The target is a copper-binding protein from Erythrobacter aureus.

Target sequence: MTNARRFSPIFVATVTPASIATGTAKNGNDYAKMQGATVQQDGKADKTMTVMAFGDQHAEVADHLIEGQPVDLAVQYDGGSLKVIGLPRAKAA

Starting nanobody (VHH), numbered sequentially along the chain: EVQLLESGGGLVQPGGSLRLSCAASGRISGVHIMAWFRQAPGKERELVSEIDNDDTAEYADSVKGRFTISRDNSKNTLYLQMNSLKPEDTAVYYCNALEVTTSGQEDYWGQGTLVTVSS

Co-folded model of the target and the binder:
Amino acid sequence: MTNARRFSPIFVATVTPASIATGTAKNGNDYAKMQGATVQQDGKADKTMTVMAFGDQHAEVADHLIEGQPVDLAVQYDGGSLKVIGLPRAKAA
Amino acid sequence: EVQLLESGGGLVQPGGSLRLSCAASGRISGVHIMAWFRQAPGKERELVSEIDNDDTAEYADSVKGRFTISRDNSKNTLYLQMNSLKPEDTAVYYCNALEVTTSGQEDYWGQGTLVTVSS
Repeated sequence: MTNARRFSPIFVATVTPASIATGTAKNGNDYAKMQGATVQQDGKADKTMTVMAFGDQHAEVADHLIEGQPVDLAVQYDGGSLKVIGLPRAKAA
Repeated sequence: EVQLLESGGGLVQPGGSLRLSCAASGRISGVHIMAWFRQAPGKERELVSEIDNDDTAEYADSVKGRFTISRDNSKNTLYLQMNSLKPEDTAVYYCNALEVTTSGQEDYWGQGTLVTVSS
């Protein structure tokens, strides 16, 4: 990392879902689709984006996804939407 | 924190193959990306390949089609399958783990394993 860049950056964003659609893909993976979610990132203007969580990442974050309630997620860009990579580790209070 | 230990390096002839392993231990459930870096003598460390928690892999152009990154979550082990090795692949290979926190990113590094490709 120190002398080389990552191919696809991962970052933390505060995501507030507007709606949450859930289902099971053909491969058996459960998913959540958060269309129209408010995405907040330090130092950047808020954005409205689709945020997707699949499979194990969906299972990890599912209990934290509540319409209208902000949640911190580790995310990565995926073709104009965000893909959930997991929960970020909280810093000690 | 997270401890990483590489193995599988050695001396191999051009055109040969090696499989590197990286055993991860400690607080590994928080790791978001794992990667292989390498550093050839006299050169800067460079990213070779990375894999995220969704098993999406990316590769440096110089190794595409020859190297394959993978992992086995049941064994907490990251792999790099290296085929069609060239003298230019000679380097110390380092395992890397990246964790995203609410305040930033944290990197963890192994000690490295030497790969020498020479006739």

All structures and all gains or losses in binding described here are computed predictions that no experiment has checked.

The first variant combines N53D in CDR2 with L98P and D107E in CDR3. The starting binder cannot be placed reliably on the target, so the original residues have no assignable contacts. Predicted affinity falls. The variant's placement is also uncertain, which leaves the decline unexplained.

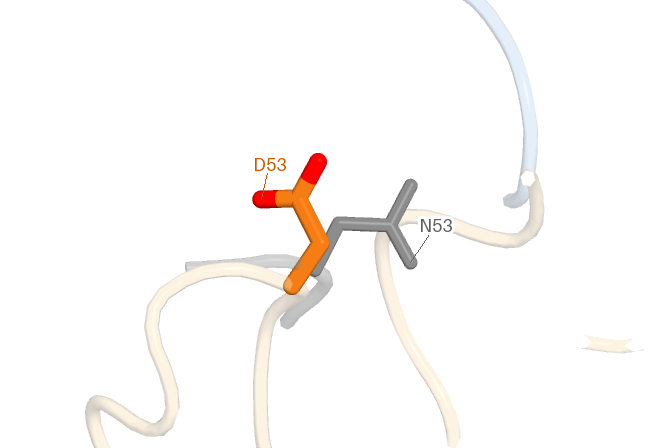
N53D is shown with the old binder laid onto the new pose, the old side chain gray and the new orange; target residues, otherwise blue, are too distant to appear. Throughout, dashed lines are the polar contacts of just the one model drawn; the discussion ignores those that don't recur across predictions.

E50V replaces an acidic CDR2 residue, whose partners are likewise unknown, with a small hydrophobic one. The result is a poorer predicted binder, again with no dependable pose to interpret.

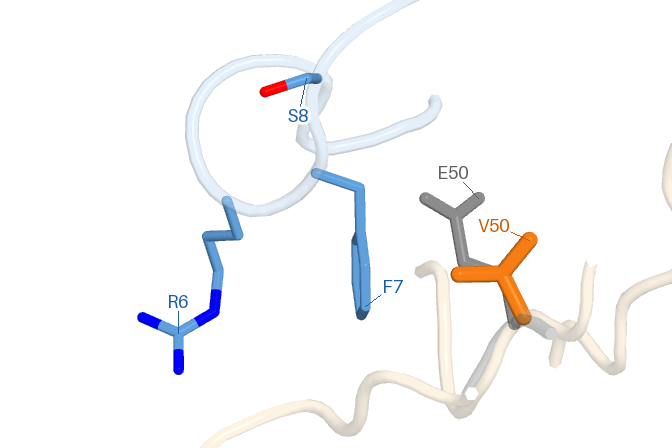
E50V is shown with target R6, F7 and S8.

In CDR3, E99Q removes the charge from another glutamate with no defined contacts while preserving its size. By the model, this variant is less likely to bind. Its position on the target stays unresolved, and the starting sequence remains the working design.

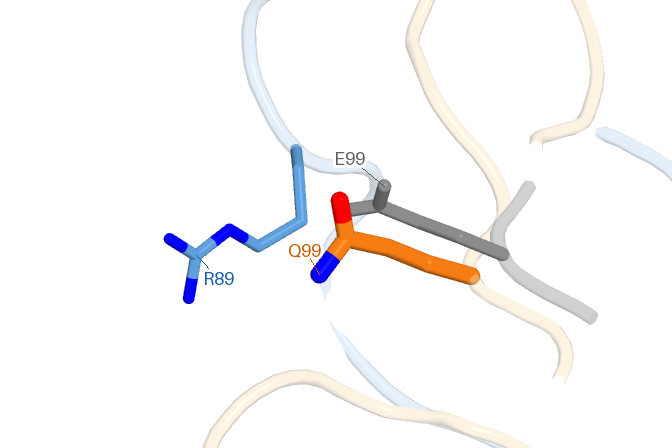
E99Q appears beside target R89.

G30S adds a small polar side chain in CDR1, where the glycine has no established partner. Predicted affinity rises sharply, and G30S enters the working design. The binder now adopts a well-defined pose, with S30 resting against target R89 and hydrogen-bonding to it through the serine's backbone. Because glycine has the same backbone groups, serine may help mainly by restricting the loop to a suitable shape.

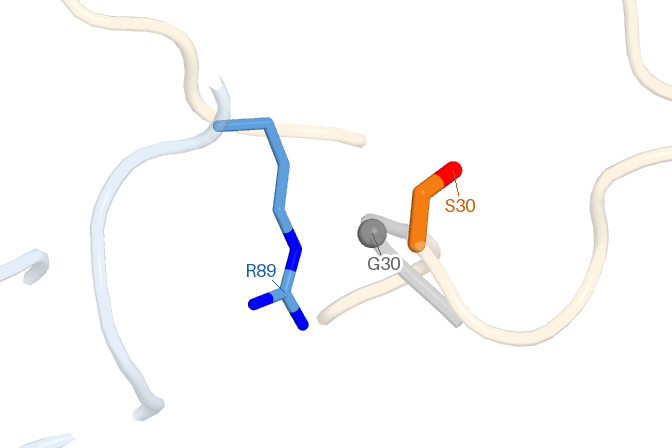
G30S is drawn with target R89.

The next variant joins S29A and H32Y in CDR1 with Y59L in CDR2. Binder S29 and Y59 only graze target R89 and F7, respectively, whereas H32 lies against target A74, I85, G86 and R89 and hydrogen-bonds to the L87 backbone. This is a far poorer predicted binder, and its pose is no longer reliable. The bulkier tyrosine may not fit the histidine's site, although the three substitutions cannot be separated.

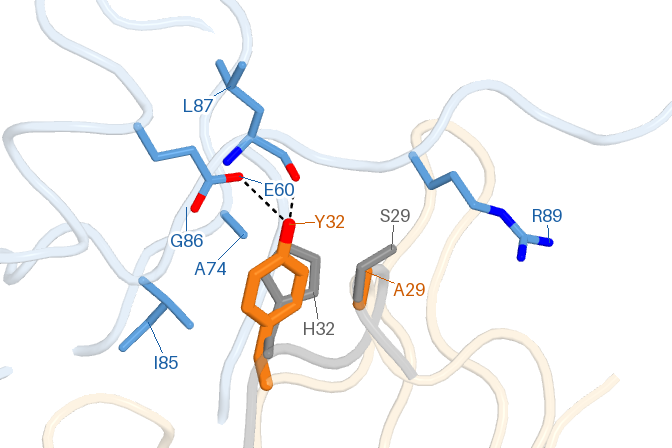
H32Y and S29A are shown with target E60, A74, I85, G86, L87 and R89.

D52E lengthens a CDR2 side chain that forms a salt bridge with target K83 and both touches and hydrogen-bonds to Q57. Predicted affinity falls steeply. The glutamate keeps the salt bridge but bonds to target Q76 instead, while binder E50 loses its own bond to Q76. Binder H32 and I33 also lose contacts with target G86 and I85. New contacts form nearby, but the extra methylene seems to unsettle a closely fitted network.

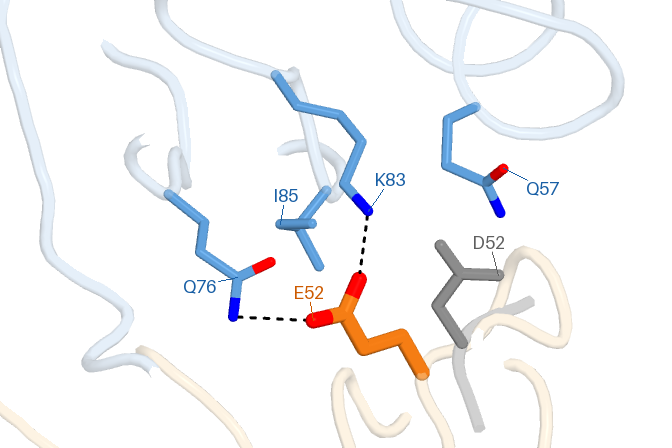
D52E sits among target Q57, Q76, K83 and I85.

S103A removes a CDR3 hydroxyl at a position that only brushes target K91. Predicted affinity is essentially unchanged, and the serine stays. Alanine lies more closely against K91, apparently to little benefit.

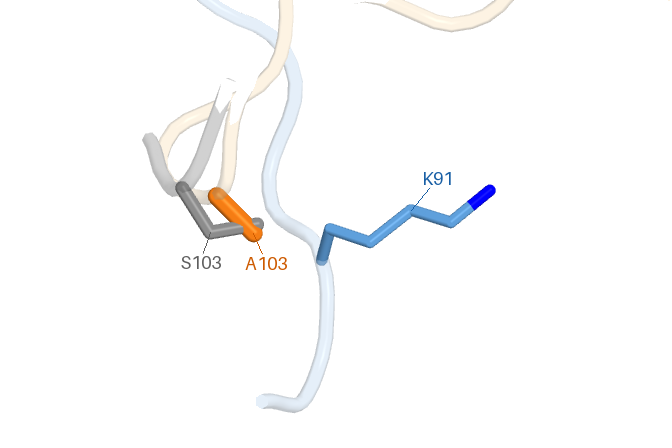
S103A is shown near target K91.

D54N neutralizes a CDR2 aspartate that hydrogen-bonds to target N29 and to the backbone of target D56. The model finds this variant more likely to bind, and it becomes the working design. Asparagine keeps the backbone bond, gives up N29 and settles against target G55 and Q57. Elsewhere, binder V100 gains contact with target V12, while packing around target R89 loosens. Removing a negative charge near target D56 plausibly eases the approach.

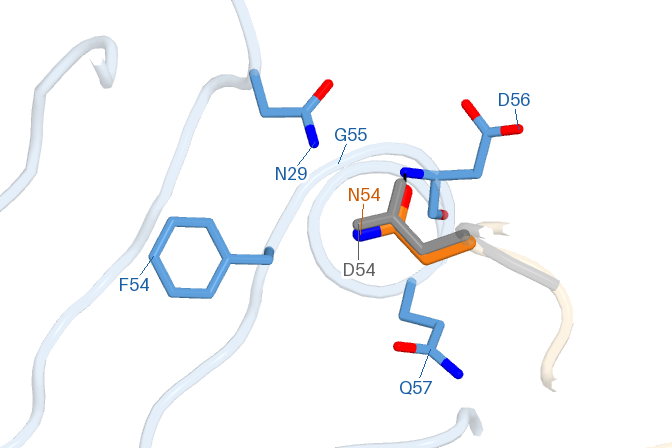
D54N is drawn with target N29, F54, G55, D56 and Q57.

V31S in CDR1 is then combined with N96D and D107Y in CDR3. Binder V31 scarcely reaches target R89, while N96 and D107 hold target R6 by a hydrogen bond and a salt bridge, respectively. A large fall in predicted affinity follows. The new D96 pairs with R6, and Y107 instead contacts target A4 and bonds to its backbone. The relocated salt bridge may be a poor replacement, though any of the three changes could contribute.

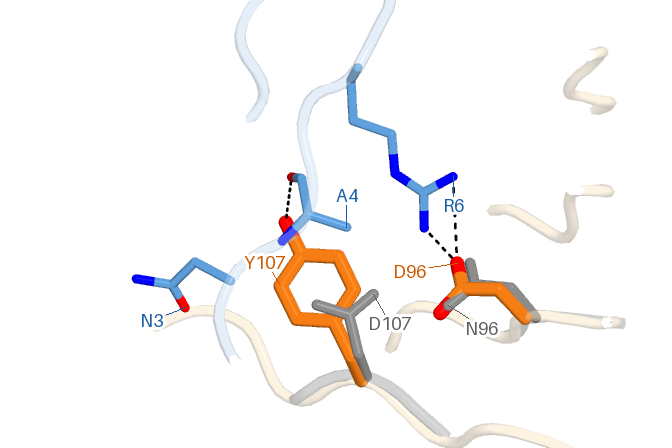
D107Y and N96D appear with target N3, A4 and R6.

I33V trims a CDR1 side chain that leans on target I85. The variant is about as good a predicted binder and is not adopted. Valine makes only glancing contact with target R6, I10 and I85, suggesting that close packing here is dispensable.

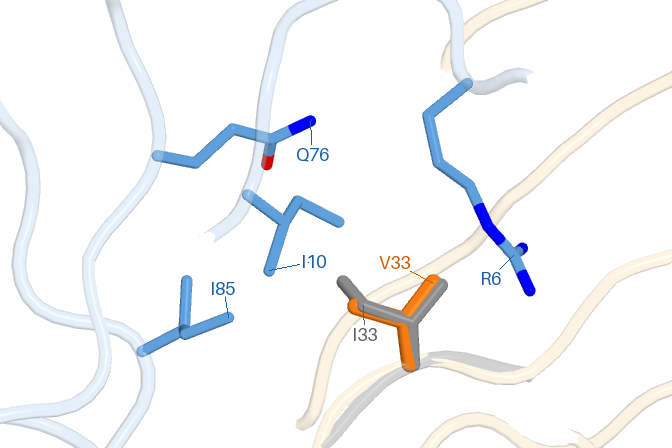
I33V is shown with target R6, I10, Q76 and I85.

T56D introduces an acid at a CDR2 position in marginal contact with target K83. Predicted affinity holds level, so the threonine is retained. Binder T101 gains contact with target K91, but the aspartate forms no salt bridge with K83, perhaps because it lies too far away.

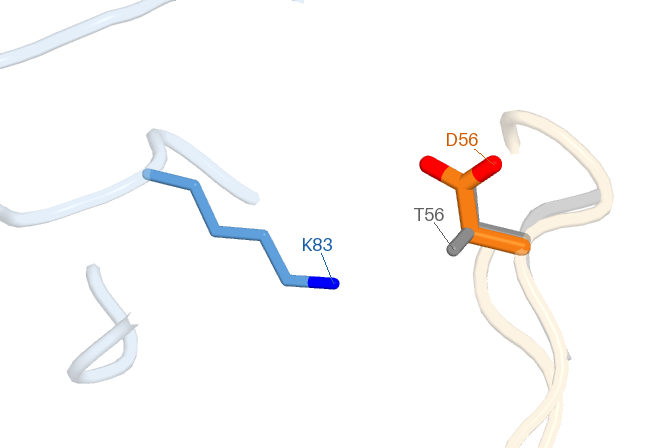
T56D appears near target K83.

Another variant carries H32N in CDR1 with N53T and E58R in CDR2. Binder H32 fills the site around target A74 and I85, N53 skims target D56 and Q57, and E58 rests on target F7. By the model, binding becomes much less likely. N32 touches only I85, bonding to its backbone, and T53 bonds to Q57 as binder D52 loses that bond. R58 keeps F7 and bonds to target S8, but approaches the positive target K83. Lost histidine packing is a plausible cause, possibly compounded by this repulsion.

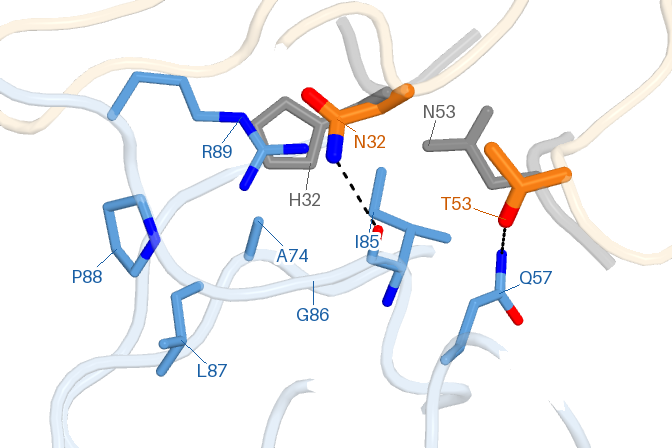
H32N and N53T are drawn with target Q57, A74 and I85 through R89.

E58R is next made alone, reversing the charge of the residue against target F7. Predicted affinity hardly moves, and the working design is unchanged. Arginine keeps F7 and adds the bond to target S8, while binder E50 loses a salt bridge with target R6, perhaps an even trade. This points toward H32N or N53T in the preceding decline.

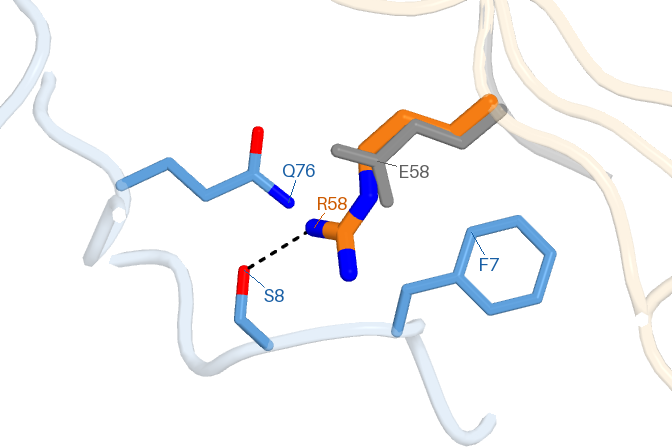
E58R is shown with target F7, S8 and Q76.

E58R returns alongside E99I and Q105T in CDR3. Binder E58 touches target F7, E99 lies against R89, and Q105 contacts target N3 and bonds to the I10 backbone. This is a better predicted binder, and all three substitutions are carried forward. R58 again engages F7 and S8, I99 stays on R89, and T105 lies against I10. Binder R27 gains a bond to the target A90 backbone, and S30 and T101 close onto target R89 and K91. Since E58R alone is neutral, the gain may reflect nonpolar packing by the two branched CDR3 residues, though neither is tested alone.

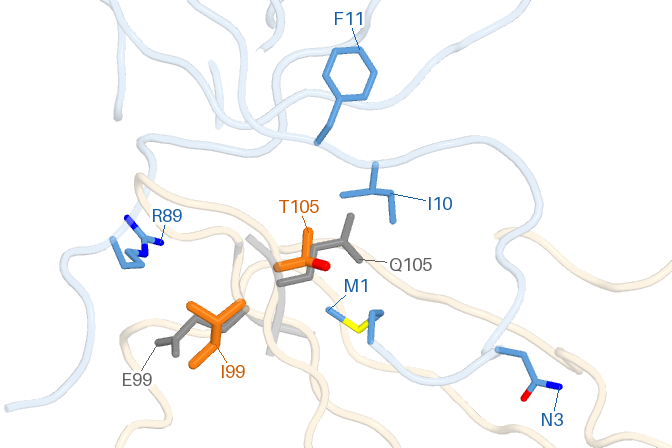
Q105T and E99I appear with target M1, N3, I10, F11 and R89.

H32F, R58H and T101E alter one residue in each CDR. Binder H32 bonds to the target L87 backbone from within its packed site, R58 engages target F7 and S8, and T101 touches K91. Predicted affinity drops markedly. Phenylalanine preserves the packing but cannot make the hydrogen bond, H58 loses S8, and E101 shifts to target R89. Every replacement of H32 so far accompanies a large loss, suggesting a need for both its ring and its polar nitrogen, although other substitutions are always present.

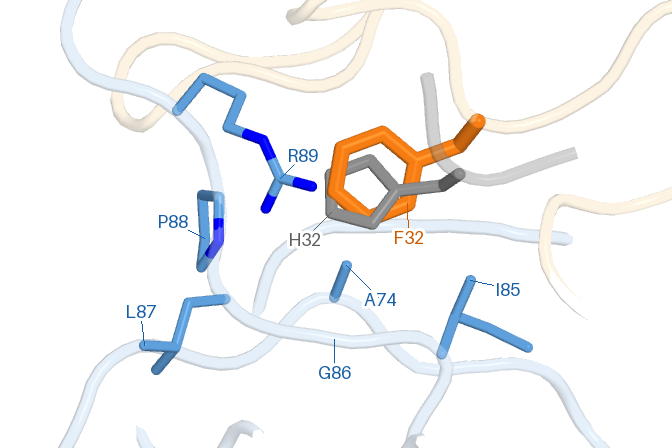
H32F is drawn with target A74 and I85 through R89.

R27F in CDR1 is paired with T101S and G104D in CDR3. Binder R27 bonds to the target A90 backbone and touches A92, T101 meets target K91, and G104 grazes V12. The variant is less likely to bind, by the model. F27 finds no lasting partner, S101 keeps K91, and D104 reaches target M1. Binder V100 and T105 lose their hold on target V12 and I10, so the cost may be shared between the two loops.

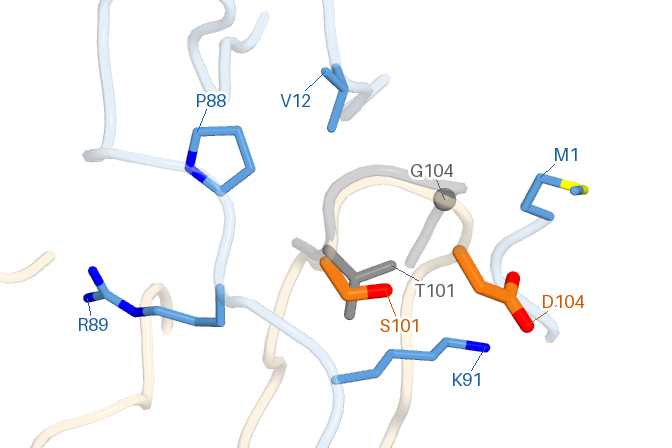
T101S and G104D are shown with target M1, V12, P88, R89 and K91.

S30N, Y59F and E106D make a conservative change in each CDR. Binder S30 holds target R89, while Y59 and E106 lightly touch target F7 and K91. Predicted affinity stays about the same, and none is kept. D106 forms a salt bridge with K91 and binder N54 gains hydrogen bonds, possibly offset by contacts lost at binder R27 and T101. N30 reproduces the serine's contacts, consistent with a role in shaping the backbone.

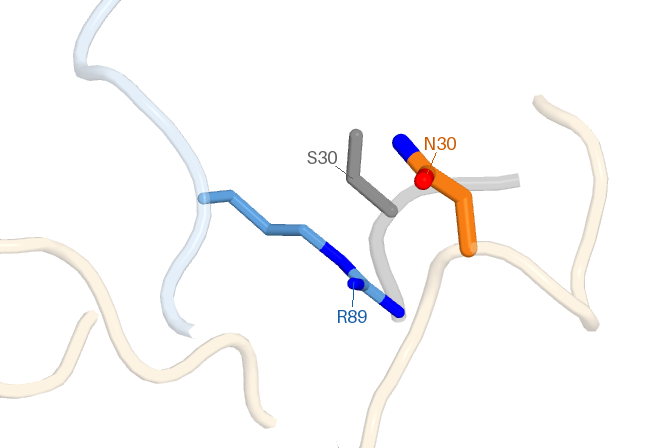
S30N appears beside target R89.

E106Q neutralizes the CDR3 glutamate at the edge of target K91. The model rates binding as about equally likely, and the glutamate remains. Glutamine has no persistent contact, and binder R27 and S30 give up some of theirs. Charge at position 106 appears to matter little.

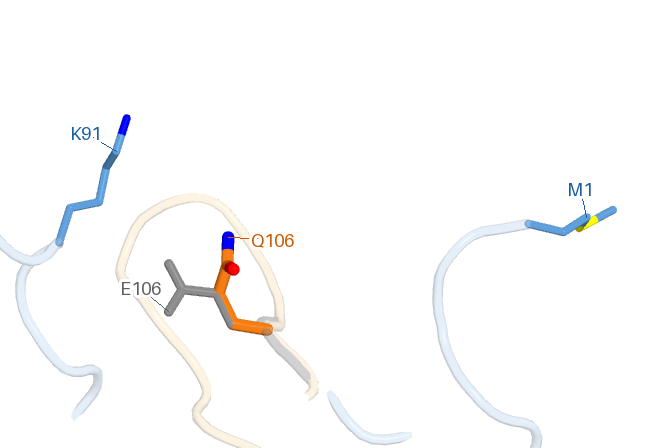
E106Q is drawn with target M1 and K91.

D107A removes the CDR3 carboxylate that pairs with target R6. The result is a much poorer predicted binder. Alanine merely brushes target I10, and binder R27, T101 and T105 lose contacts as well. This single substitution suggests that the salt bridge anchors the loop, in keeping with the decline of the variant containing D107Y.

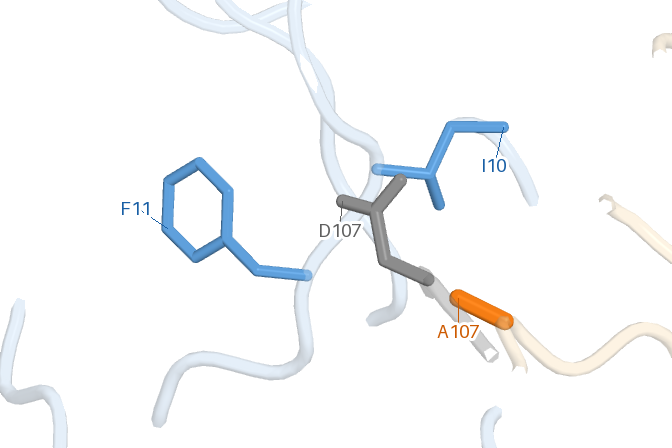
D107A is shown with target I10 and F11, the old binder laid onto the new pose.

The best design overall carries G30S, D54N, E58R, E99I and Q105T. It is a far better predicted binder than the starting nanobody and has a confidently modelled interface.

Final sequence: EVQLLESGGGLVQPGGSLRLSCAASGRISSVHIMAWFRQAPGKERELVSEIDNNDTARYADSVKGRFTISRDNSKNTLYLQMNSLKPEDTAVYYCNALIVTTSGTEDYWGQGTLVTVSS

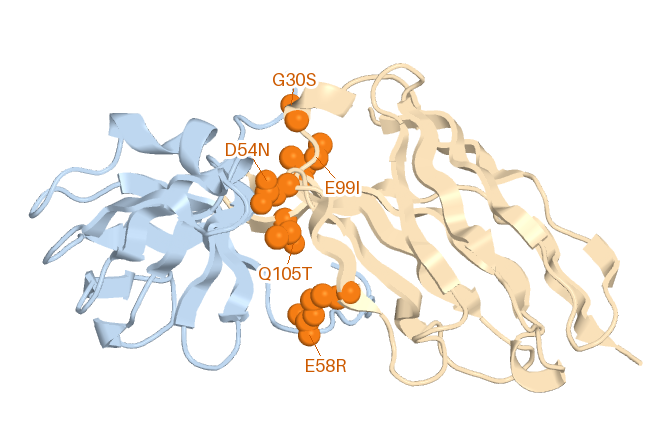
The final complex has the target in pale blue and the binder in pale orange, with side chains that differ from the start as orange spheres.

The predictions favor a binder that engages both R6 and R89 of the target. R6 is met by acidic binder residues at 50 and 107, supported by N96 and by hydrophobic F37, L47 and L98. Around target R89, the preferred arrangement is histidine at binder position 32, serine or asparagine at 30, and backbone hydrogen bonds from V100 and T102. In CDR2, the short aspartate at 52 suits target Q57 and K83, and a neutral amide at 54 suits the neighborhood of target D56. Binder I99 and T105 are favored together, in the company of R58.

Binder positions 33, 56, 58, 103 and 106 tolerate the single substitutions tried without clear benefit. The predictions argue against glycine at 30, a longer acid at 52, a negative charge at 54 and loss of the acid at 107, and, less directly, against replacing H32.